A nanobody against 6-carboxy-5,6,7,8-tetrahydropterin synthase

A phenylalanine on a helix of the target lies beside the strand that leads to the end of its chain, in a surface otherwise rich in charged side chains. The target is 6-carboxy-5,6,7,8-tetrahydropterin synthase from Bacillota, possibly one domain of it, and the binder is a nanobody of 126 residues. Every structure and effect on binding described here comes from computation, not experiment.

Target sequence: MGKISITKEFSWDMAHMLSDHRGLCSNLHGHTYRMQVQISRKNEGLLEDTLHSDGMVMDFSDLKAIVQRKIIEPLDHAFMFWCDTNDSVERQIAELLRSSGKKVATVKYRPTAEEMAASFFDDLTQELVDSDIVVDKIKIWETTTSFAEVIREV

Starting binder: QVQLQESGGGLVQAGGSLRLSCAASGNTVRLSLMGWYRQAPGKERELVASIIYYGGTKYADSVKGRFTISRDNAKNTVYLQMNSLKPEDTAVYYCAAVGIYSSTGGREPSDKKFYWGQGTQVTVSS

Backbone model:
């Protein structure tokens, strides 16, 4: 039985600080993030149930709309702020930006690529929970050569 | 592989409360979405509530304000607090979960299912 999946790539610009990092990533800095989202249809072994009625897993424009709304639009050109940070500088930066009307994206996790991938997997899986679509993988690059990925366990 | 064990079902009078629990065990590193589905006789299985790792929740319209989902990530356990129960809530309640892992080598899924529990009966008498 074959599995059919589709993958769409997304990009955004975002700044963060990795508080308590021993290296340079503890400083305020930014990346152009690249993300791949892989999805497939939920099915129970029937071939006619593998694809949507039009021969697709999901229309790429529909996948784009969901990811843009849930992930890209809230984060693009934002400062990602870890609300449980112990770093008073990170907290003061977030407060200054917020009080000045600048874009701040508050998260409950340390904003590493690994935690982002897991969180985005969660967000999209919940968004699609009432549908026949499952998220297979989220892959995120901070640089051209380094990535983190989260994969659905089967 | 993940195994899900539900508990807490039973018979209760309308207006009463029950709390369902579902403990996950097995070889998974982290559970992503966890949730509860229900299936009444002659009806299709429907989502009741879901919760993601950091606490975001989603509820069916029919249970909003009456049911509360929560999870304890350290124990890999999800709970459904069911208040103000109605006869319409009578169903078999199934726990569901999605497992994830950080890849050191991708494996293509061969099966599209959530992990499912065996189900626990909830009966609300009028």

Residues are numbered sequentially along each chain, not by an antibody scheme, and all edits are to the binder. The phenylalanine is the target's Phe121. Initially, the binder's CDR1 and CDR2 loops lie against the helix bearing it, while CDR3 pairs with the target's strand from Glu149 to Glu153.

Candidate 1. The edit is Ser32Tyr, in CDR1. The serine packs against the target's Phe121 and hydrogen-bonds to Asp122. With Ser32Tyr applied, predicted binding is greatly reduced, and the model cannot place the binder reliably. A space that suits serine probably has no room for an aromatic ring. The starting design stays.

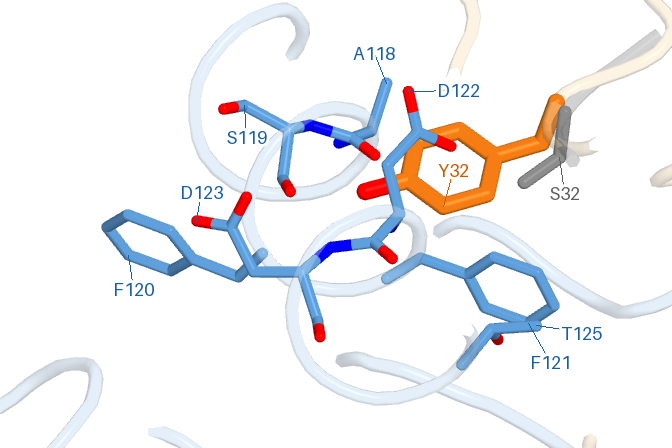
Ser32Tyr overlaid on the earlier pose near the target's Phe121 and Asp122, with the old side chain gray, the new one orange and target residues blue. The close-ups each come from a single predicted structure, whose polar contacts are dashed; the text follows the consensus of the predictions, so the two can differ.

Candidate 2. Gly56His/Tyr101Trp alters CDR2 and CDR3. The backbone of Gly56 hydrogen-bonds to the target's Gln126, while Tyr101 pairs backbones with Ile151 and rests on Ile151 and Glu153. The edits are expected to make the nanobody bind worse, and no dependable pose emerges. Both add bulk where the main chain approaches the target, so either might disturb those bonds. Neither is kept.

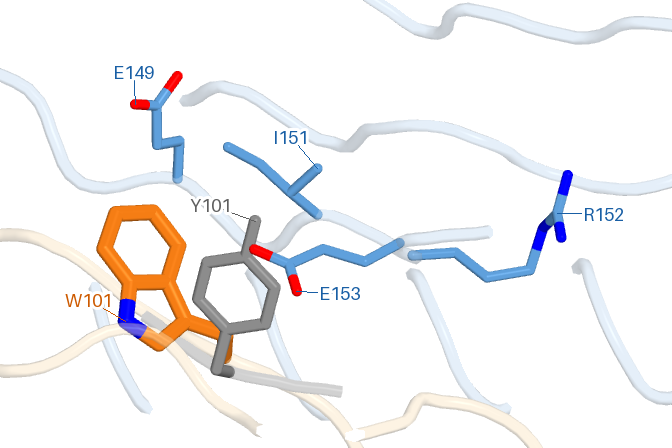
Tyr101Trp beside the target's Ile151, Arg152 and Glu153.

Candidate 3. Lys112Glu reverses a charge in CDR3. The lysine only brushes the target's Lys3, Ser40, Asn43, Val134 and Arg152. In the model, the edit renders the binder much stickier toward the target. Glu112 packs on the target's Val154 and bonds through its backbone to Arg152. Nearby, the binder's Ser110 gains backbone bonds to Arg152, and its Pro109 settles on the target's Asp136. Removing a positive charge from beside the target's Lys3 and Arg152 plausibly lets the loop draw closer, although no new salt bridge appears. This becomes the best design so far.

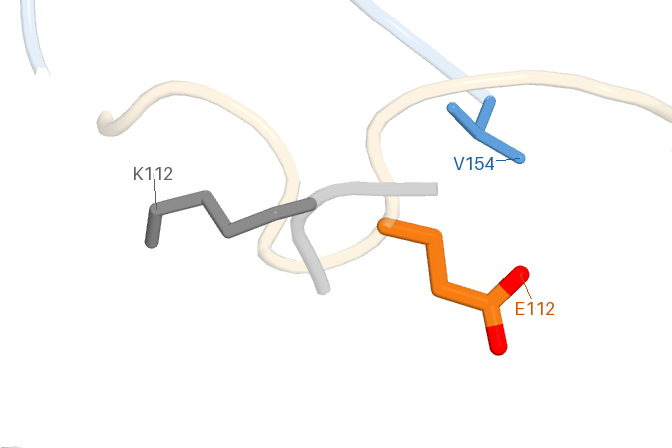
Lys112Glu beside the target's Val154, with the old binder overlaid on the new pose.

Candidate 4. Ile100Asp/Arg107Trp changes two CDR3 residues. Ile100 packs against the target's Ala118, Phe121, Val150 and Ile151, and Arg107 lies on Ile151 and forms a salt bridge with Glu153. The predicted binding outlook is strongly negative, and the binder's placement is uncertain. Burying a carboxylate among nonpolar groups should be costly, but the loss of the arginine may also contribute. Both edits are dropped.

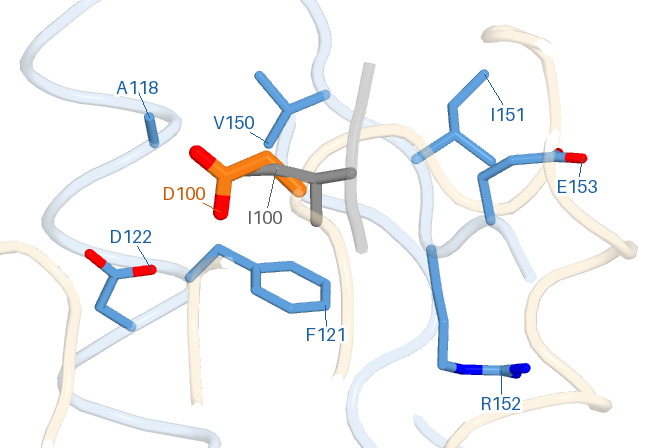
Ile100Asp overlaid on the earlier pose among the target's Ala118, Phe121, Val150 and Ile151.

Candidate 5. Glu112Ser/Phe114Asp falls late in CDR3. Glu112 contacts the target's Arg152 and Val154, whereas Phe114 merely grazes Lys42 and Val154. With these edits applied, binding is predicted to fall sharply, and no trustworthy complex forms. Serine gives up the glutamate's charge and reach, and the phenylalanine may support the loop's own shape. The two effects cannot be separated, and the best design so far stands.

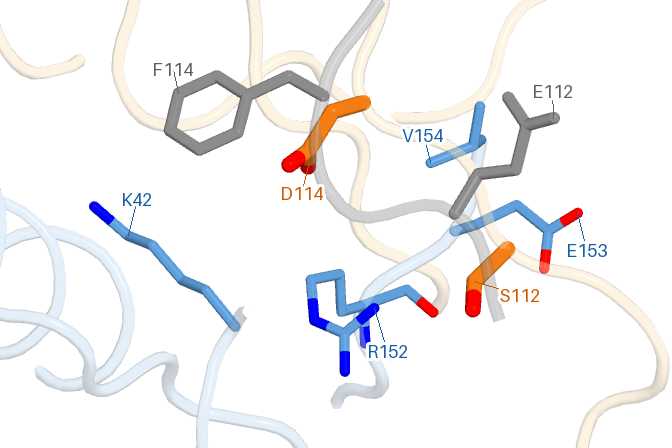
Glu112Ser/Phe114Asp overlaid on the earlier pose near the target's Lys42, Arg152 and Val154.

Candidate 6. Tyr53Val/Gly105Ala replaces residues in CDR2 and CDR3 that make only faint contact, with the target's Asp122 and Glu149 respectively. The pair is computed to make the nanobody bind far worse, with no settled pose. The contacts do not explain this. A branched valine or the loss of a flexible glycine might change the shape of a loop. The edits are discarded.

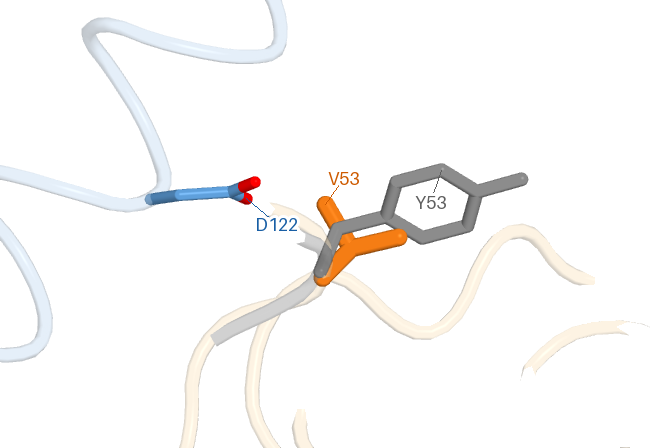
Tyr53Val overlaid on the earlier pose beside the target's Asp122.

Candidate 7. Tyr101Lys/Glu112Lys puts lysines into CDR3. Tyr101 pairs with the target's Ile151 and packs on Glu153, while Glu112 meets Arg152 and Val154. The edits render the binder much less sticky in the model, which finds no reliable docking. Glu112Lys undoes the gain of candidate 3 and so probably accounts for part of the loss, while the cost of replacing the tyrosine is unknown. Neither lysine is retained.

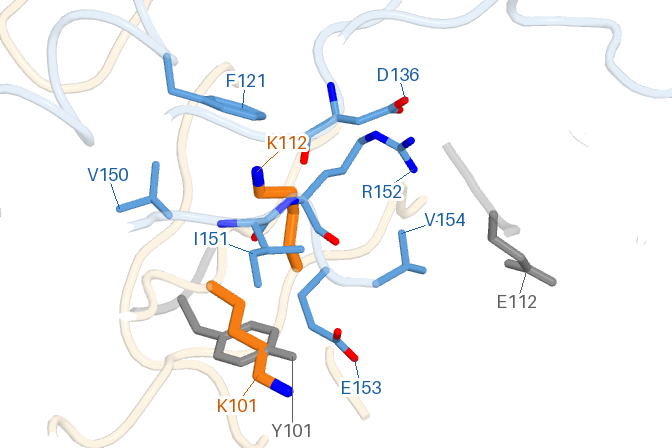
Tyr101Lys/Glu112Lys overlaid on the earlier pose along the target's Ile151 to Val154.

Candidate 8. The edits are Leu33Asp/Asp111Leu. Leu33, in CDR1, covers the target's Thr125, Gln126 and Val129, while Asp111, in CDR3, has no lasting contact with the target. The computed outlook for binding is very poor, and the pose is unresolved. Aspartate is short and charged, a likely mismatch for the helix face that leucine covers, though an effect of Asp111Leu on CDR3 cannot be excluded. The pair is set aside.

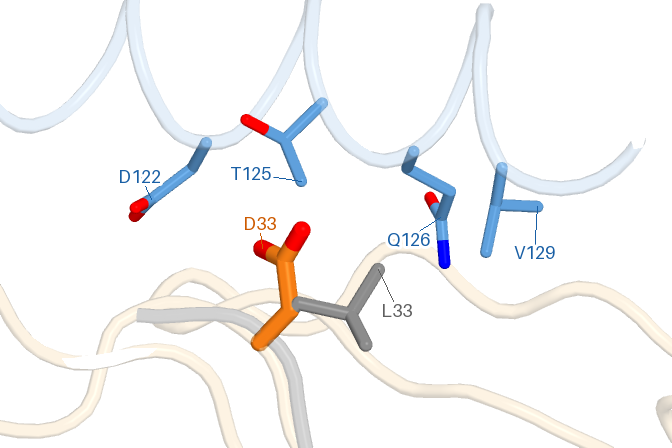
Leu33Asp overlaid on the earlier pose against the target's Thr125, Gln126 and Val129.

Candidate 9. Ile100Val/Lys113Ala shortens two CDR3 side chains. Ile100 occupies the patch around the target's Phe121. Lys113 packs on the target's Val134 and forms a salt bridge with Glu44, but also lies near the like charges of Lys3 and Arg152. With both edits applied, predicted binding is enhanced. Val100 keeps the target's Phe121 and Val150 but loses Ala118 and Ile151. Ala113 packs on the target's Lys42 and makes a backbone bond with Gly45, and the binder's Ser110 bonds to the backbone of Val154 as its Tyr115 lets go. Relief of repulsion may outweigh the lost salt bridge, though neither edit is tested alone. Both join the best design so far.

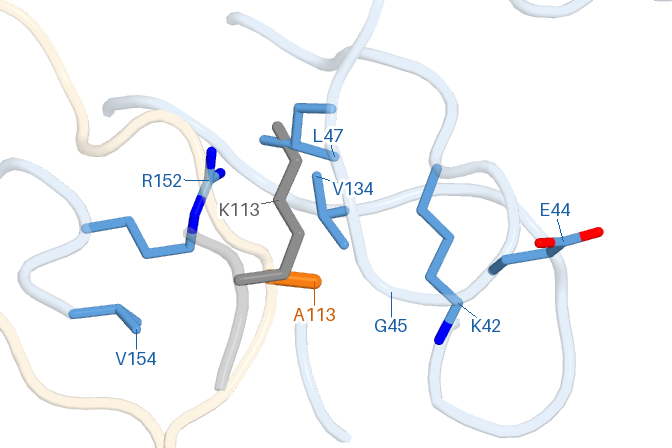
Lys113Ala near the target's Lys42, Glu44, Gly45 and Arg152.

Candidate 10. Thr104Pro/Arg107Trp alters the middle of CDR3. Thr104 skims the target's Phe147, and Arg107 now only skims Lys137 and Ile151. The edits are predicted to make the nanobody bind far worse. Trp107 packs on the target's Lys3 and Asp136 and hydrogen-bonds to the latter, Pro104 lightly touches Glu149 and Ile151, and the binder's Lys58 gains a salt bridge with Asp130. However, the binder's Ser103, Ser110 and Glu112 lose hydrogen bonds to the target's Glu149, Val154 and Arg152, respectively. The rigid proline, the bulky tryptophan or both seem to pull the loop off the strand, at a cost the new contacts do not repay. Neither is carried forward.

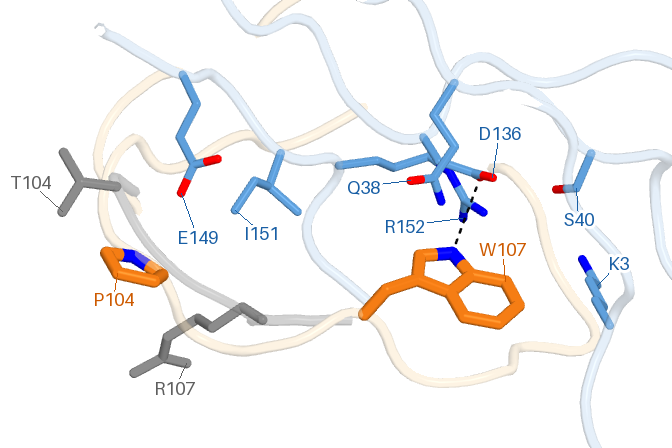
Thr104Pro/Arg107Trp near the target's Lys3, Asp136, Glu149 and Ile151, with the old binder overlaid on the new pose.

Candidate 11. Leu33Thr/Ser110Thr involves both halves of the site. Leu33 lies on the target's helix at Thr125, Gln126 and Val129, and Ser110 hydrogen-bonds to Arg152 and Val154. The modelled binder becomes far less sticky and has no clear docking position. Threonine offers less nonpolar surface than leucine, and its extra methyl group may crowd the space that serine fills. Either could be responsible, and both edits are dropped.

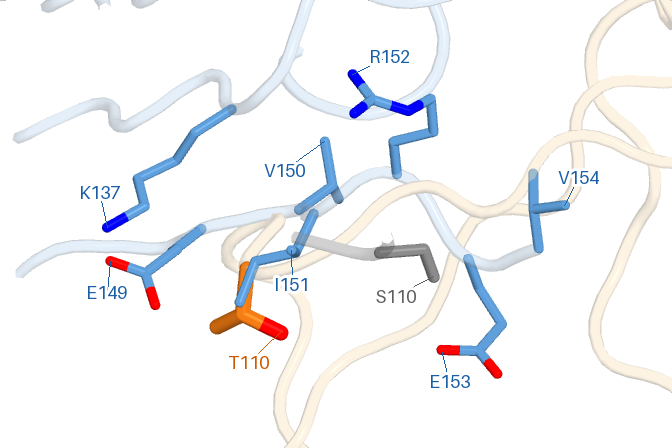
Ser110Thr overlaid on the earlier pose near the target's Arg152 and Val154.

Candidate 12. Val100Glu/Ser110Asp introduces acids into CDR3. Val100 packs on the target's Phe121 and Val150, while Ser110 holds Arg152 and Val154. The predicted binding outlook is heavily negative, with no credible pose. As in candidate 4, a charge faces a nonpolar patch, and aspartate may also fail to reproduce the serine's bond to the target's backbone. The best design so far is unchanged.

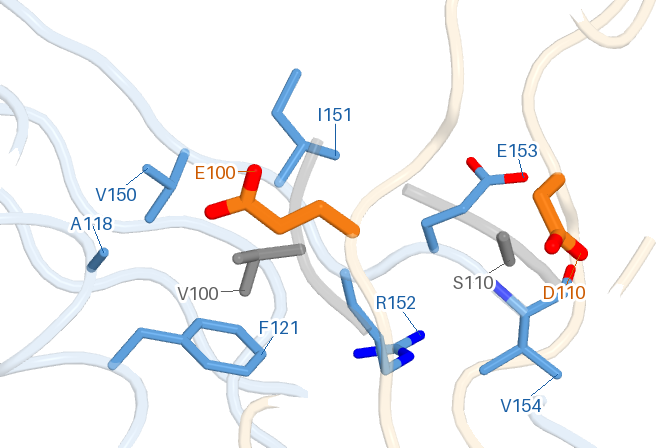
Val100Glu/Ser110Asp overlaid on the earlier pose near the target's Phe121, Val150, Arg152 and Val154.

Candidate 13. The edits are Val29Asp/Val100Ile. Val29, in CDR1, packs on the target's Glu153, and Val100 on Phe121 and Val150. With the pair applied, binding is expected to improve. Ile100 again reaches the target's Ala118 and Ile151. Asp29 hardly touches Glu153, which instead takes a hydrogen bond from the binder's Thr28. Fuller packing and the new bond are both plausible causes, so neither edit earns sole credit. This is now the best design so far.

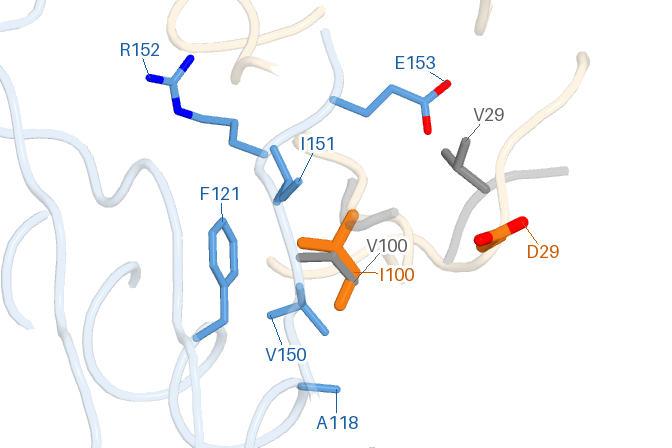
Val29Asp/Val100Ile near the target's Ala118, Phe121, Ile151 and Glu153.

Candidate 14. Thr28Asn/Ser50Asn replaces hydroxyl groups with amides. Thr28 bonds to the target's Glu153, and Ser50, in CDR2, bonds to Gln126 through both backbone and side chain. The edits make the nanobody bind far worse by computation. Asn28 loses the bond to Glu153, and Asn50 keeps only the side-chain bond to Gln126. The binder's Tyr54 gains a bond to the target's Glu115, but its Leu33 and Leu47 leave Val129 and its Ser110 no longer pairs backbones with Arg152. The larger residue at 50 may lever the binder away from the helix, though it is not tested alone. Neither edit is kept.

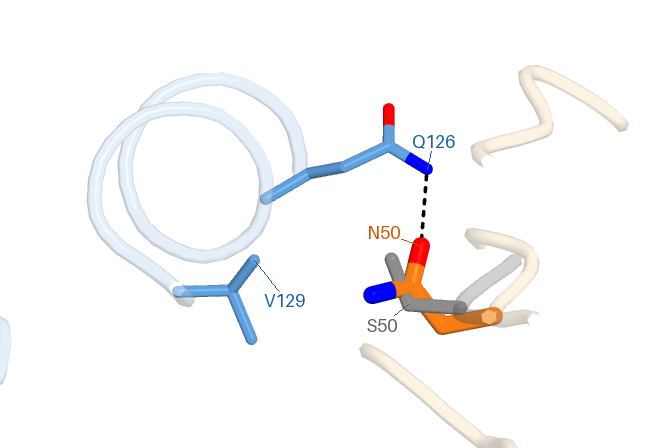
Ser50Asn beside the target's Gln126 and Val129.

Candidate 15. Tyr101Phe removes a single hydroxyl group. The tyrosine pairs backbones with the target's Ile151 and lies across Ile151 and Glu153. The edit renders the binder far less sticky in the prediction, and its position becomes uncertain. The contacts leave this unexplained, since phenylalanine could in principle make them all. The hydroxyl may help organize the loop or suit its polar surroundings. Tyrosine stays.

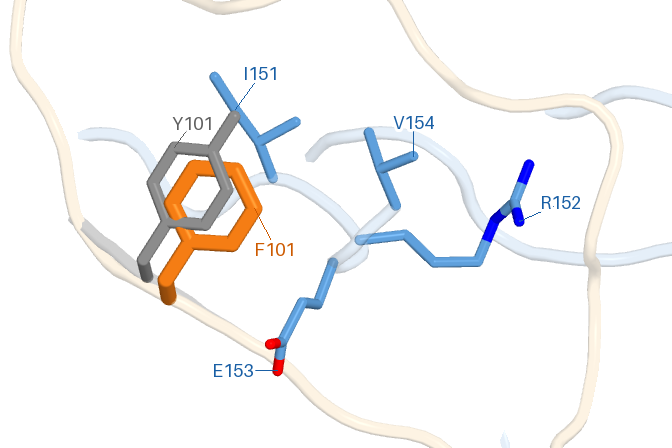
Tyr101Phe beside the target's Ile151 and Glu153.

Candidate 16. Thr28Asn/Ile52Thr alters CDR1 and CDR2. Thr28 bonds to the target's Glu153, and Ile52 packs on Asp122 and Gln126. The modelled binding outlook is strongly negative. Thr52 keeps the same partners, but Asn28 makes no stable contact and the binder's Ser110 loses its backbone pairing with the target's Arg152. The binder gains a salt bridge from Arg30 to Glu115 and backbone bonds from Leu33 and Tyr53 to Asp122, apparently without making up the loss. Candidate 14 shares Thr28Asn and the same lost pairing, which casts suspicion on that edit without isolating it. Both edits are dropped.

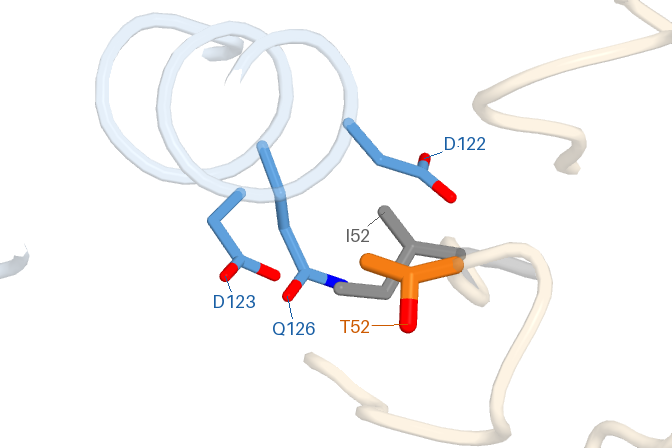
Ile52Thr beside the target's Asp122 and Gln126.

The best design overall is candidate 13, which differs from the start by Val29Asp/Lys112Glu/Lys113Ala. It is predicted to bind far better than the starting design, and its interface is modelled with confidence.

Final binder: QVQLQESGGGLVQAGGSLRLSCAASGNTDRLSLMGWYRQAPGKERELVASIIYYGGTKYADSVKGRFTISRDNAKNTVYLQMNSLKPEDTAVYYCAAVGIYSSTGGREPSDEAFYWGQGTQVTVSS

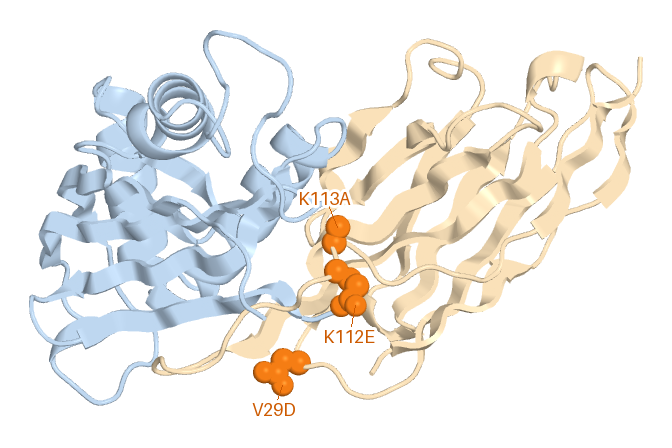
The final complex, with the target pale blue, the binder pale orange and the side chains that differ from the start as orange spheres.

The predictions favor a binder that holds the target's helix and terminal strand together. Against the helix, they favor a small serine at binder position 32 for the target's Phe121 and Asp122, nonpolar Leu33 and Leu47 over Val129, and Ser50, Ile52 and Gly56 around Gln126. Between helix and strand, position 100 suits a branched nonpolar residue, with isoleucine covering more than valine. Along the strand, they favor backbone bonds from the binder's Gly99, Tyr101, Ser103 and Ser110, with tyrosine itself at 101 and Thr28 bonding to the target's Glu153. Near the target's Lys3 and Arg152, they prefer glutamate at 112 and, less certainly, alanine at 113.

The predictions disfavor lysine beside those basic residues, a bulky ring at 32 and phenylalanine at 101. On the weaker evidence of paired edits, they also disfavor acids at 33 or 100, larger side chains at 50 or 110, and new contacts gained at the expense of the bonds along the strand.